Interviewer: The target is the bacillithiol system redox-active protein YtxJ from Gemmatimonadota, possibly just one domain of it: MLRISSEADVDSALSQPLAILYKHSPICPTSGMAYEEMRSLHHLHGDVPVYVVDVVQARPLSRYIAERAGVVHASPQAIILRAGIPAWHASHFDIRAEVIARRLTLLKAETKVQEDSA

The starting binder is a nanobody, numbered sequentially along its chain: QVQLVESGGGLVQAGGSLRLSCAASGRGVSIEAMGWFRQAPGKERDIVAAIGWSGGSTYYADSVKGRFTISRDNAKNTVYLQMNSLKPEDTAVYYCNALYKDDDTGEYLISWGQGTQVTVSS

Backbone model:
């Protein structure tokens, strides 16, 4: 997983064809569970980059993410980005590796169908 | 607002055990999760363990896996940390926190306890 600390890093995540942006809060008790879910997801889908931001150390960056992605801030929060557009998001206990993996599989299948139809 | 009171800290020899307790109180709130954090001198406060207030979700930092066990008693609004096989590097102030929802506003909030000292002598 890739730690980010700048607006340029966020913009890089938004430029990916498929990526996950994960807002981590080191002071929230749900963040440990959410982080383990994100680690498990990355193991299953290592081809999808996971970008991690520490929202306590980078509050302005957290606001920038909410503005650029168009997703109301929460932490911990996971956002699936497809070509810079939010395709799915969840926070706290709703951050589940199995759920995210299923969403990624569906998004990848949609891309393949579009390519085959061209 | 949730108020948190830790207890159970103290001085113990390496290899010993301690059990920490944290009791939560407050009107008009719904606890979502509770956690234990620790801060050693000169270091940042780090998560140790956490537990969801419904379901069976738990989390442990790698440094404590297999040695520490978090548990809860929902009827008492209390979380516990059983610390076994204690090491000098476990020496820290241990803080309880809670993620909770204000029933009137729907806002998620975090409260911290005052901390309890754990000292592990070699």
């Amino acid at each position: 997983m890739l730690r980010i600390s700048s607006e340029a890093d966020v913009d890089s995540a938004l430029s990916q064809p498929l990526a996950i942006l994960y807002k981590h809060s080191p002071i929230c008790p749900t963040s440990g569970m959410a982080y383990e879910e994100m680690r498990s997801l990355h193991h299953l889908h290592g081809d999808v980059p996971v970008y991690v931001v520490d929202v306590v150390q980078a509050r302005p960056l957290s606001r920038y993410i909410a503005e650029r992605a168009g997703v109301v801030h929460a932490s911990p929060q996971a956002i699936i980005l497809r070509a810079g557009i939010p395709a799915w998001h969840a926070s706290h206990f709703d951050i589940r590796a199995e759920v995210i993996a299923r969403r990624l599989t569906l998004l990848k299948a949609e891309t393949k169908v579009q390519e085959d139809s061209a | 607002q949730v108020q948190l009171v830790e207890s159970g800290g103290g001085l113990v020899q390496a290899g010993g055990s301690l059990r920490l307790s944290c009791a939560a109180s407050g009107r008009g709130v719904s606890i979502e999760a509770m956690g234990w954090f620790r801060q050693a001198p000169g270091k940042e406060r780090d998560i140790v363990a956490a537990i969801g207030w419904s379901g069976g979700s738990t989390y442990y930092a790698d440094s404590v896996k297999g040695r520490f066990t978090i548990s809860r008693d929902n009827a008492k609004n209390t979380v516990y940390l059983q610390m076994n096989s204690l090491k000098p590097e476990d020496t820290a102030v241990y803080y309880c926190n809670a993620l909770y929802k204000d029933d009137d506003t729907g806002e998620y909030l975090i409260s911290w306890g005052q901390g309890t000292q754990v000292t592990v002598s070699s």

Where do they meet?

Designer: At a site made of the target's loop residues P26, I27, C28, P29, H92 and F93, helix residues T30, G32, M33 and E36, and strand residue S91. The nanobody covers the I27–P29 stretch with side chains from its CDR loops and with framework residues F37 and W112, while its Y59 lies along the helix. Every structure and outcome here is a prediction model's judgment, not a laboratory measurement.

Interviewer: Take G52S and S57N in the binder's CDR2, with N97S in CDR3. What do the original residues touch?

Designer: G52 grazes the target's F93, S57 rests against M33, and N97 meets P29 while hydrogen bonding to the I27 backbone. Predicted binding is reduced, so the starting design remains the incumbent, our best so far. The model cannot place this variant reliably. A shorter serine at 97 may miss the target loop, but any of the swaps could be responsible.

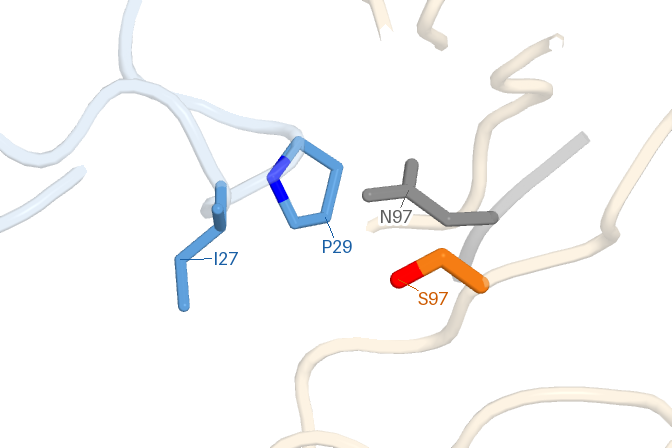
Binder swap N97S beside target I27 and P29, with the old side chain gray, the new one orange and target residues blue. These views use one predicted model apiece and draw its polar contacts as dashes; some don't hold up in repeat predictions, and the text doesn't count them.

Interviewer: What about G52R with Y59F?

Designer: Binder G52 has only that faint contact with F93, and Y59 lies across the target's G32, M33 and E36. This variant is more likely to bind, by the model, and becomes the incumbent. R52 now leans on F93, plausibly using its long hydrocarbon stem, and F59 keeps the helix contacts without a hydroxyl. Binder D62 no longer sits near the similarly negative E36, while S57 loosens from M33 and I110 leaves I27. I can't divide the credit between the swaps.

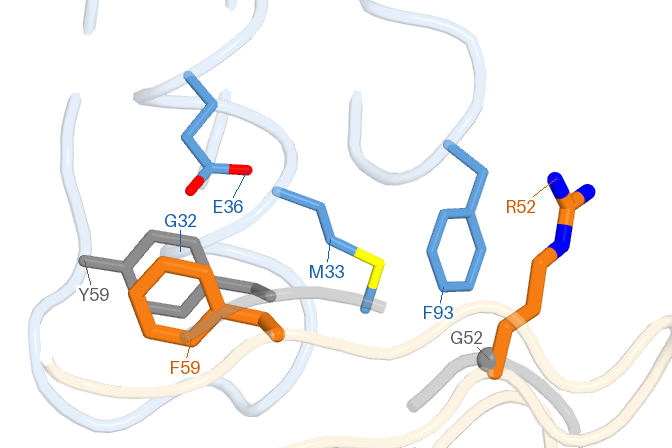
Binder swaps Y59F and G52R with target G32, M33, E36 and F93.

Interviewer: Suppose the binder takes A33T in CDR1, plus R52W.

Designer: A33 nestles against the target's P29 and F93, and R52 also touches F93. Predicted binding is much weaker, and neither swap is kept. No dependable pose emerges, so I can only infer that a branched threonine, a bulky indole or both crowd the space around F93.

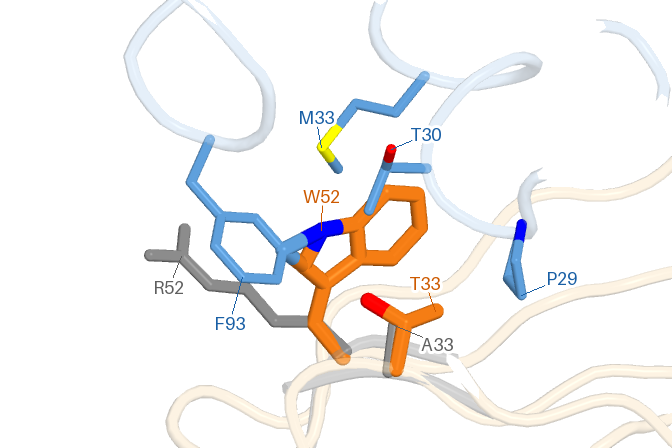
Binder swaps R52W and A33T near target P29, T30, M33 and F93.

Interviewer: And A50G together with Y108G?

Designer: The binder's A50 touches target P29, and in the incumbent its CDR3 residue Y108 lies against H92. The model rates this variant far less likely to bind, so the incumbent stands. Its placement is uncertain. Glycine removes both side chains and frees the backbone, which could cost both contact and loop shape.

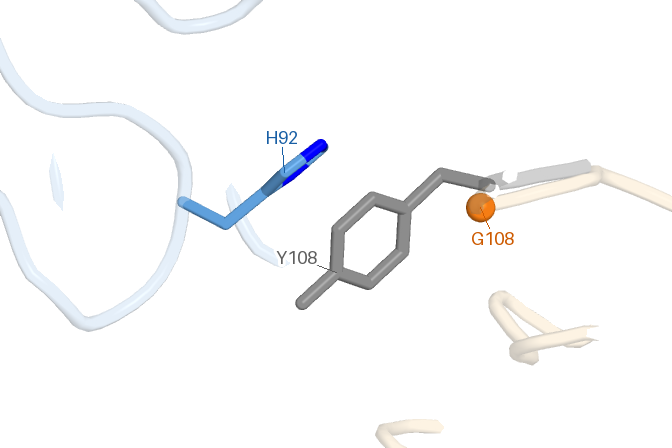
Binder swap Y108G, overlaid on the incumbent's pose, with target H92.

Interviewer: What does F59V do alone?

Designer: It replaces the binder ring that spans G32, M33 and E36 on the target helix. Predicted binding drops sharply, and F59 stays. The model finds no convincing arrangement, and here a single swap is responsible. Target G32 has no side chain, so it probably leaves a flat patch that a ring can cover and a short, branched valine cannot.

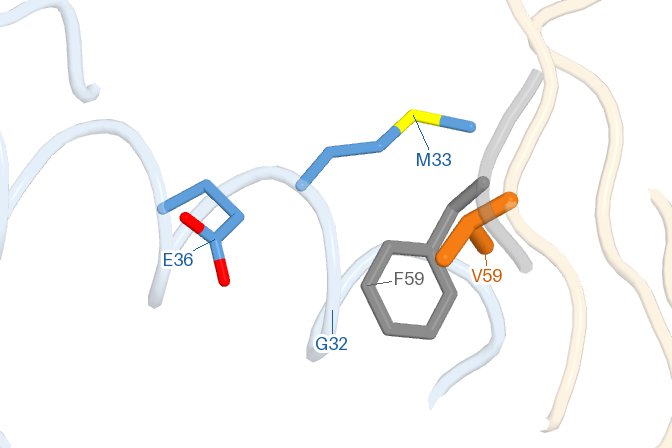
Binder swap F59V facing target G32, M33 and E36.

Interviewer: How about F59L, accompanied by S57Y?

Designer: Binder F59 has those same helix contacts, and S57 only brushes target M33. Predicted binding is again greatly reduced, with no trustworthy pose, and both swaps are dropped. Leucine is hydrophobic but lacks a flat face, which fits the idea that 59 needs a ring. The large tyrosine at 57 could also be at fault.

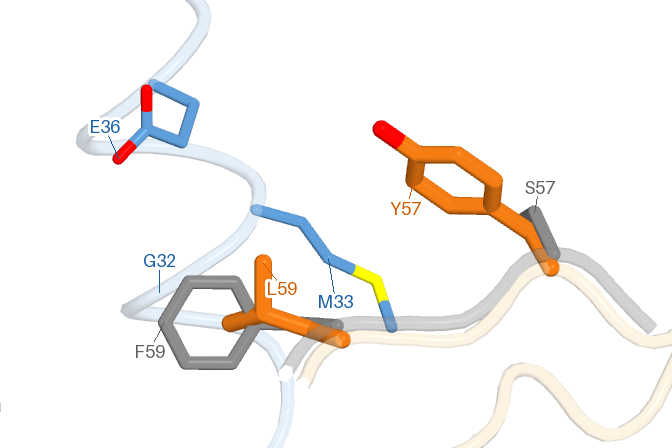
Binder swaps F59L and S57Y with target G32, M33 and E36.

Interviewer: Consider A50F, R52L and L99K.

Designer: On the binder, A50 meets the target's P29, R52 meets F93, and L99 in CDR3 reaches C28, P29 and H92. This combination is much less likely to bind, by the model, and is set aside. Without a settled structure, the causes are guesses: phenylalanine may not fit where alanine does, and lysine brings a charge into largely nonpolar surroundings.

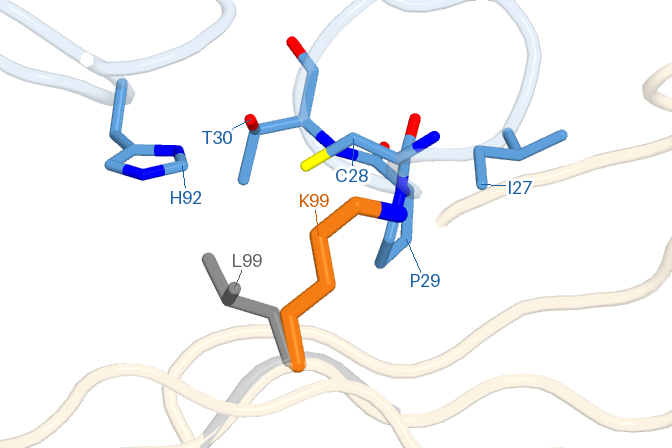
Binder swap L99K, overlaid on the incumbent's pose, among target I27, C28, P29, T30 and H92.

Interviewer: What happens with G35D, Y108S and I110E?

Designer: Binder G35, in CDR1, just skims target P29. Y108 contacts H92, and I110, also in CDR3, contacts C28. The variant has far weaker predicted binding and leaves the incumbent in place. The model cannot dock it with confidence. Acidic groups near the uncharged C28 and P29 may be costly to bury, and serine gives up the ring beside H92.

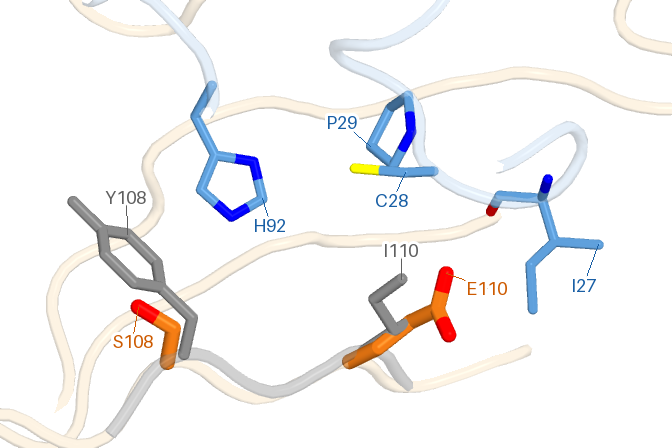
Binder swaps I110E and Y108S, overlaid on the incumbent's pose, with target I27, C28, P29 and H92.

Interviewer: Now V29F and E32Y in CDR1, with Y100E in CDR3.

Designer: Neither V29 nor Y100 of the binder touches the target consistently, and E32 makes only glancing contact with F93. Predicted binding is greatly improved, and all three swaps enter the incumbent. Y32 now sits against F93, and an aromatic neighbour should suit that ring better than a carboxylate does. F29 and E100 still make no lasting contact, though they could influence loop shape, so this variant alone cannot single out Y32.

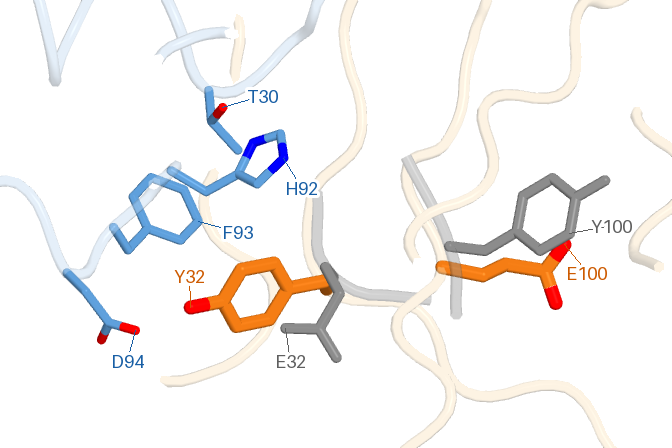
Binder swaps E32Y and Y100E with target T30, H92, F93 and D94.

Interviewer: Where do T58Y, Y108S and I110F lead?

Designer: The binder's T58, in CDR2, lightly touches target M33, while Y108 covers H92 and I110 meets C28. Modelled binding is much weaker, so none carries forward. Y58 still only skims M33, and S108 hardly reaches H92. F110 touches C28 and P29, binder Y32 adds T30 and H92, and F37 adds P29, although L99 loses C28. Extra contacts evidently don't ensure a better prediction. Losing the ring at 108 is one plausible cause, but it isn't isolated.

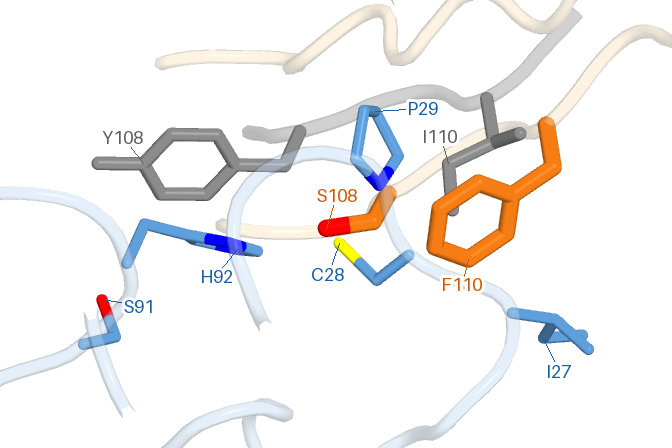
Binder swaps I110F and Y108S near target I27, C28, P29, S91 and H92.

Interviewer: And I110S by itself?

Designer: That shrinks a binder side chain resting on target C28. Predicted binding is stronger, making this the incumbent. S110 has no steady contact, but binder F37 now reaches C28 and P29, and Y32 reaches T30. Meanwhile L99 loses C28, and N97 loses its hydrogen bond to the I27 backbone. Perhaps a small, neutral residue lets the target loop settle against the framework, outweighing those losses.

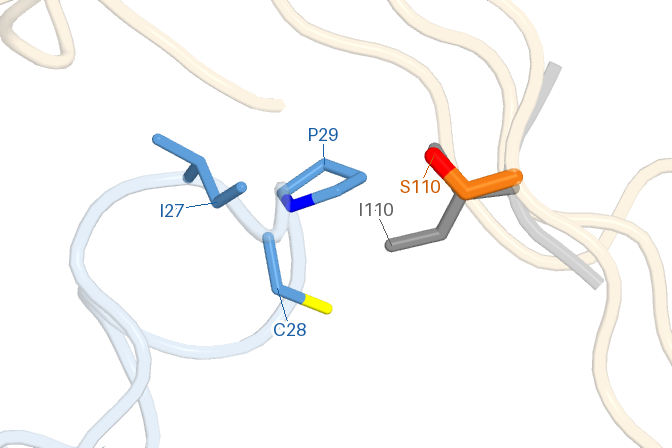
Binder swap I110S beside target I27, C28 and P29.

Interviewer: What if F29V and F59Y restore starting residues, alongside R52L?

Designer: Binder F29 has no consistent target partner, F59 covers G32, M33 and E36, and R52 leans on F93. By the model, binding becomes far less likely, and the incumbent holds. No reliable pose is found. Since V29 and Y59 both occur in the starting complex, I suspect the branched leucine at 52, though the reversals may contribute.

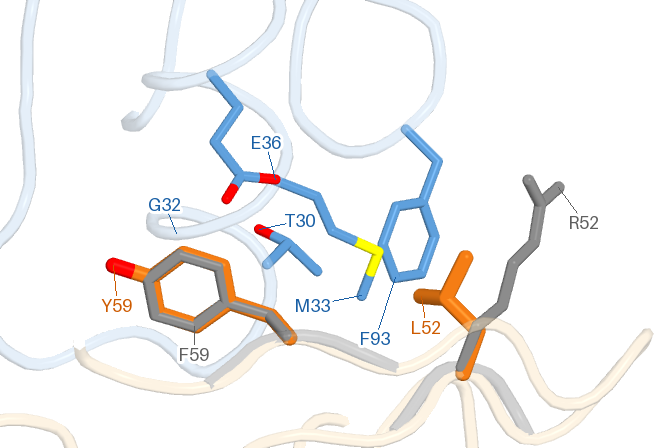
Binder swaps F59Y and R52L, overlaid on the incumbent's pose, with target T30, G32, M33, E36 and F93.

Interviewer: How does R52A with S57T fare?

Designer: In the incumbent, R52 contacts the target's F93 and S57 grazes M33. Predicted binding is reduced, and the pair is not adopted. A52 still touches F93, and T57 meets both M33 and F93. Elsewhere on the binder, I47 gains P29 and L99 regains C28, but A33 loses P29 and D62 again approaches target E36. That repulsion, or alanine's smaller surface, may explain the decline.

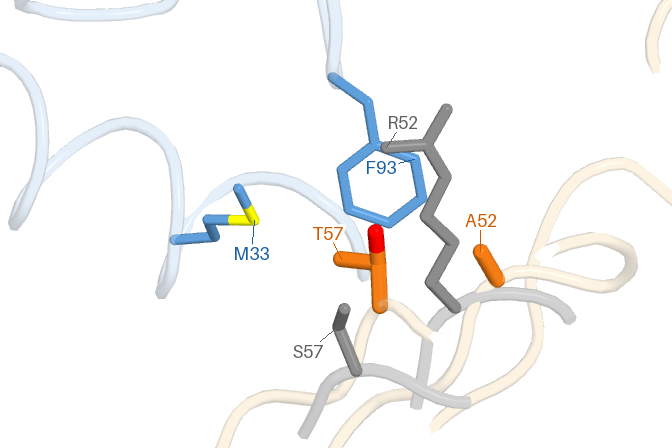
Binder swaps R52A and S57T with target M33 and F93.

Interviewer: What of S57P?

Designer: The binder's serine has just that light touch on target M33. With proline, predicted binding is weaker, so serine stays. P57 actually sits more fully against M33, and binder I47 gains P29, so the contacts don't explain the result. Proline's rigid backbone might distort CDR2.

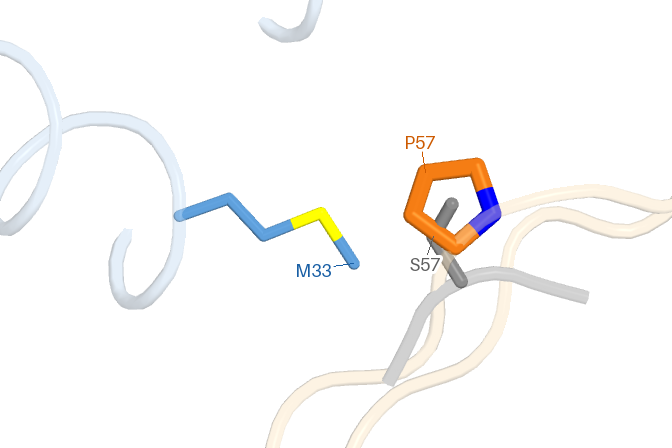
Binder swap S57P next to target M33.

Interviewer: Take A33V, F59R and L99T together.

Designer: Binder A33 touches the target's P29 and F93, F59 lines the helix at G32, M33 and E36, and L99 touches P29 and H92. Predicted binding falls steeply, and the incumbent is retained. The model offers no credible placement. Arginine could in principle pair with E36, but it sacrifices the ring at 59. Valine may also crowd P29, and threonine offers less nonpolar surface than leucine.

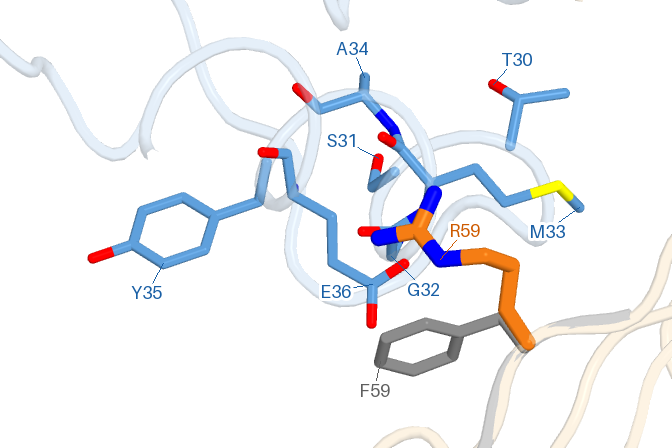
Binder swap F59R, overlaid on the incumbent's pose, along target residues T30 through E36.

Interviewer: And Y32A?

Designer: The binder's Y32 lies against target T30 and F93. The alanine variant is less likely to bind, by the model, so tyrosine remains. A32 loses T30 and scarcely reaches F93, although binder L99 regains C28. This lone swap suggests that the ring contributes, without showing that it explains the whole earlier gain.

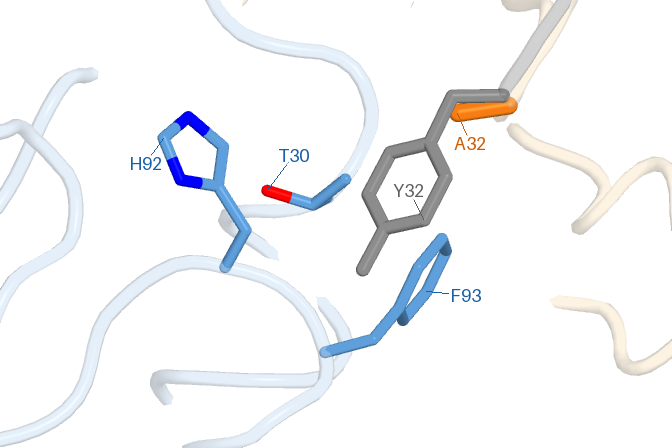
Binder swap Y32A with target T30, H92 and F93.

Interviewer: Which design comes out best overall?

Designer: The one carrying V29F, E32Y, G52R, Y59F, Y100E and I110S. Its modelled interface is confident, and its predicted binding is much stronger than the starting design's: QVQLVESGGGLVQAGGSLRLSCAASGRGFSIYAMGWFRQAPGKERDIVAAIRWSGGSTFYADSVKGRFTISRDNAKNTVYLQMNSLKPEDTAVYYCNALEKDDDTGEYLSSWGQGTQVTVSS

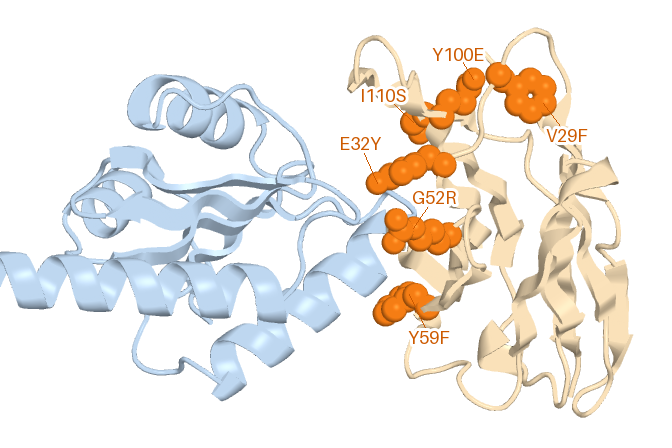
The whole final complex, with the target pale blue, the binder pale orange and side chains that differ from the start as orange spheres.

Interviewer: So what does this target want from a binder?

Designer: The predictions favor mostly nonpolar, closely fitting contact. The target's I27–P29 loop is held by binder F37 and W112, with A33, A50, N97 and L99 around P29. Target F93 is flanked by Y32, A33 and the long side chain of R52, H92 by L99 and Y108, and the helix by F59.

Single swaps give the clearest guidance: the model prefers a ring to a small side chain at binder positions 32 and 59, serine to isoleucine at 110, and serine to proline at 57. Combined swaps suggest, less firmly, keeping alanine at 33 and 50, arginine at 52, leucine at 99 and tyrosine at 108. They also argue against adding charge beside the target's C28 and P29, or bringing the binder's D62 close to the target's E36.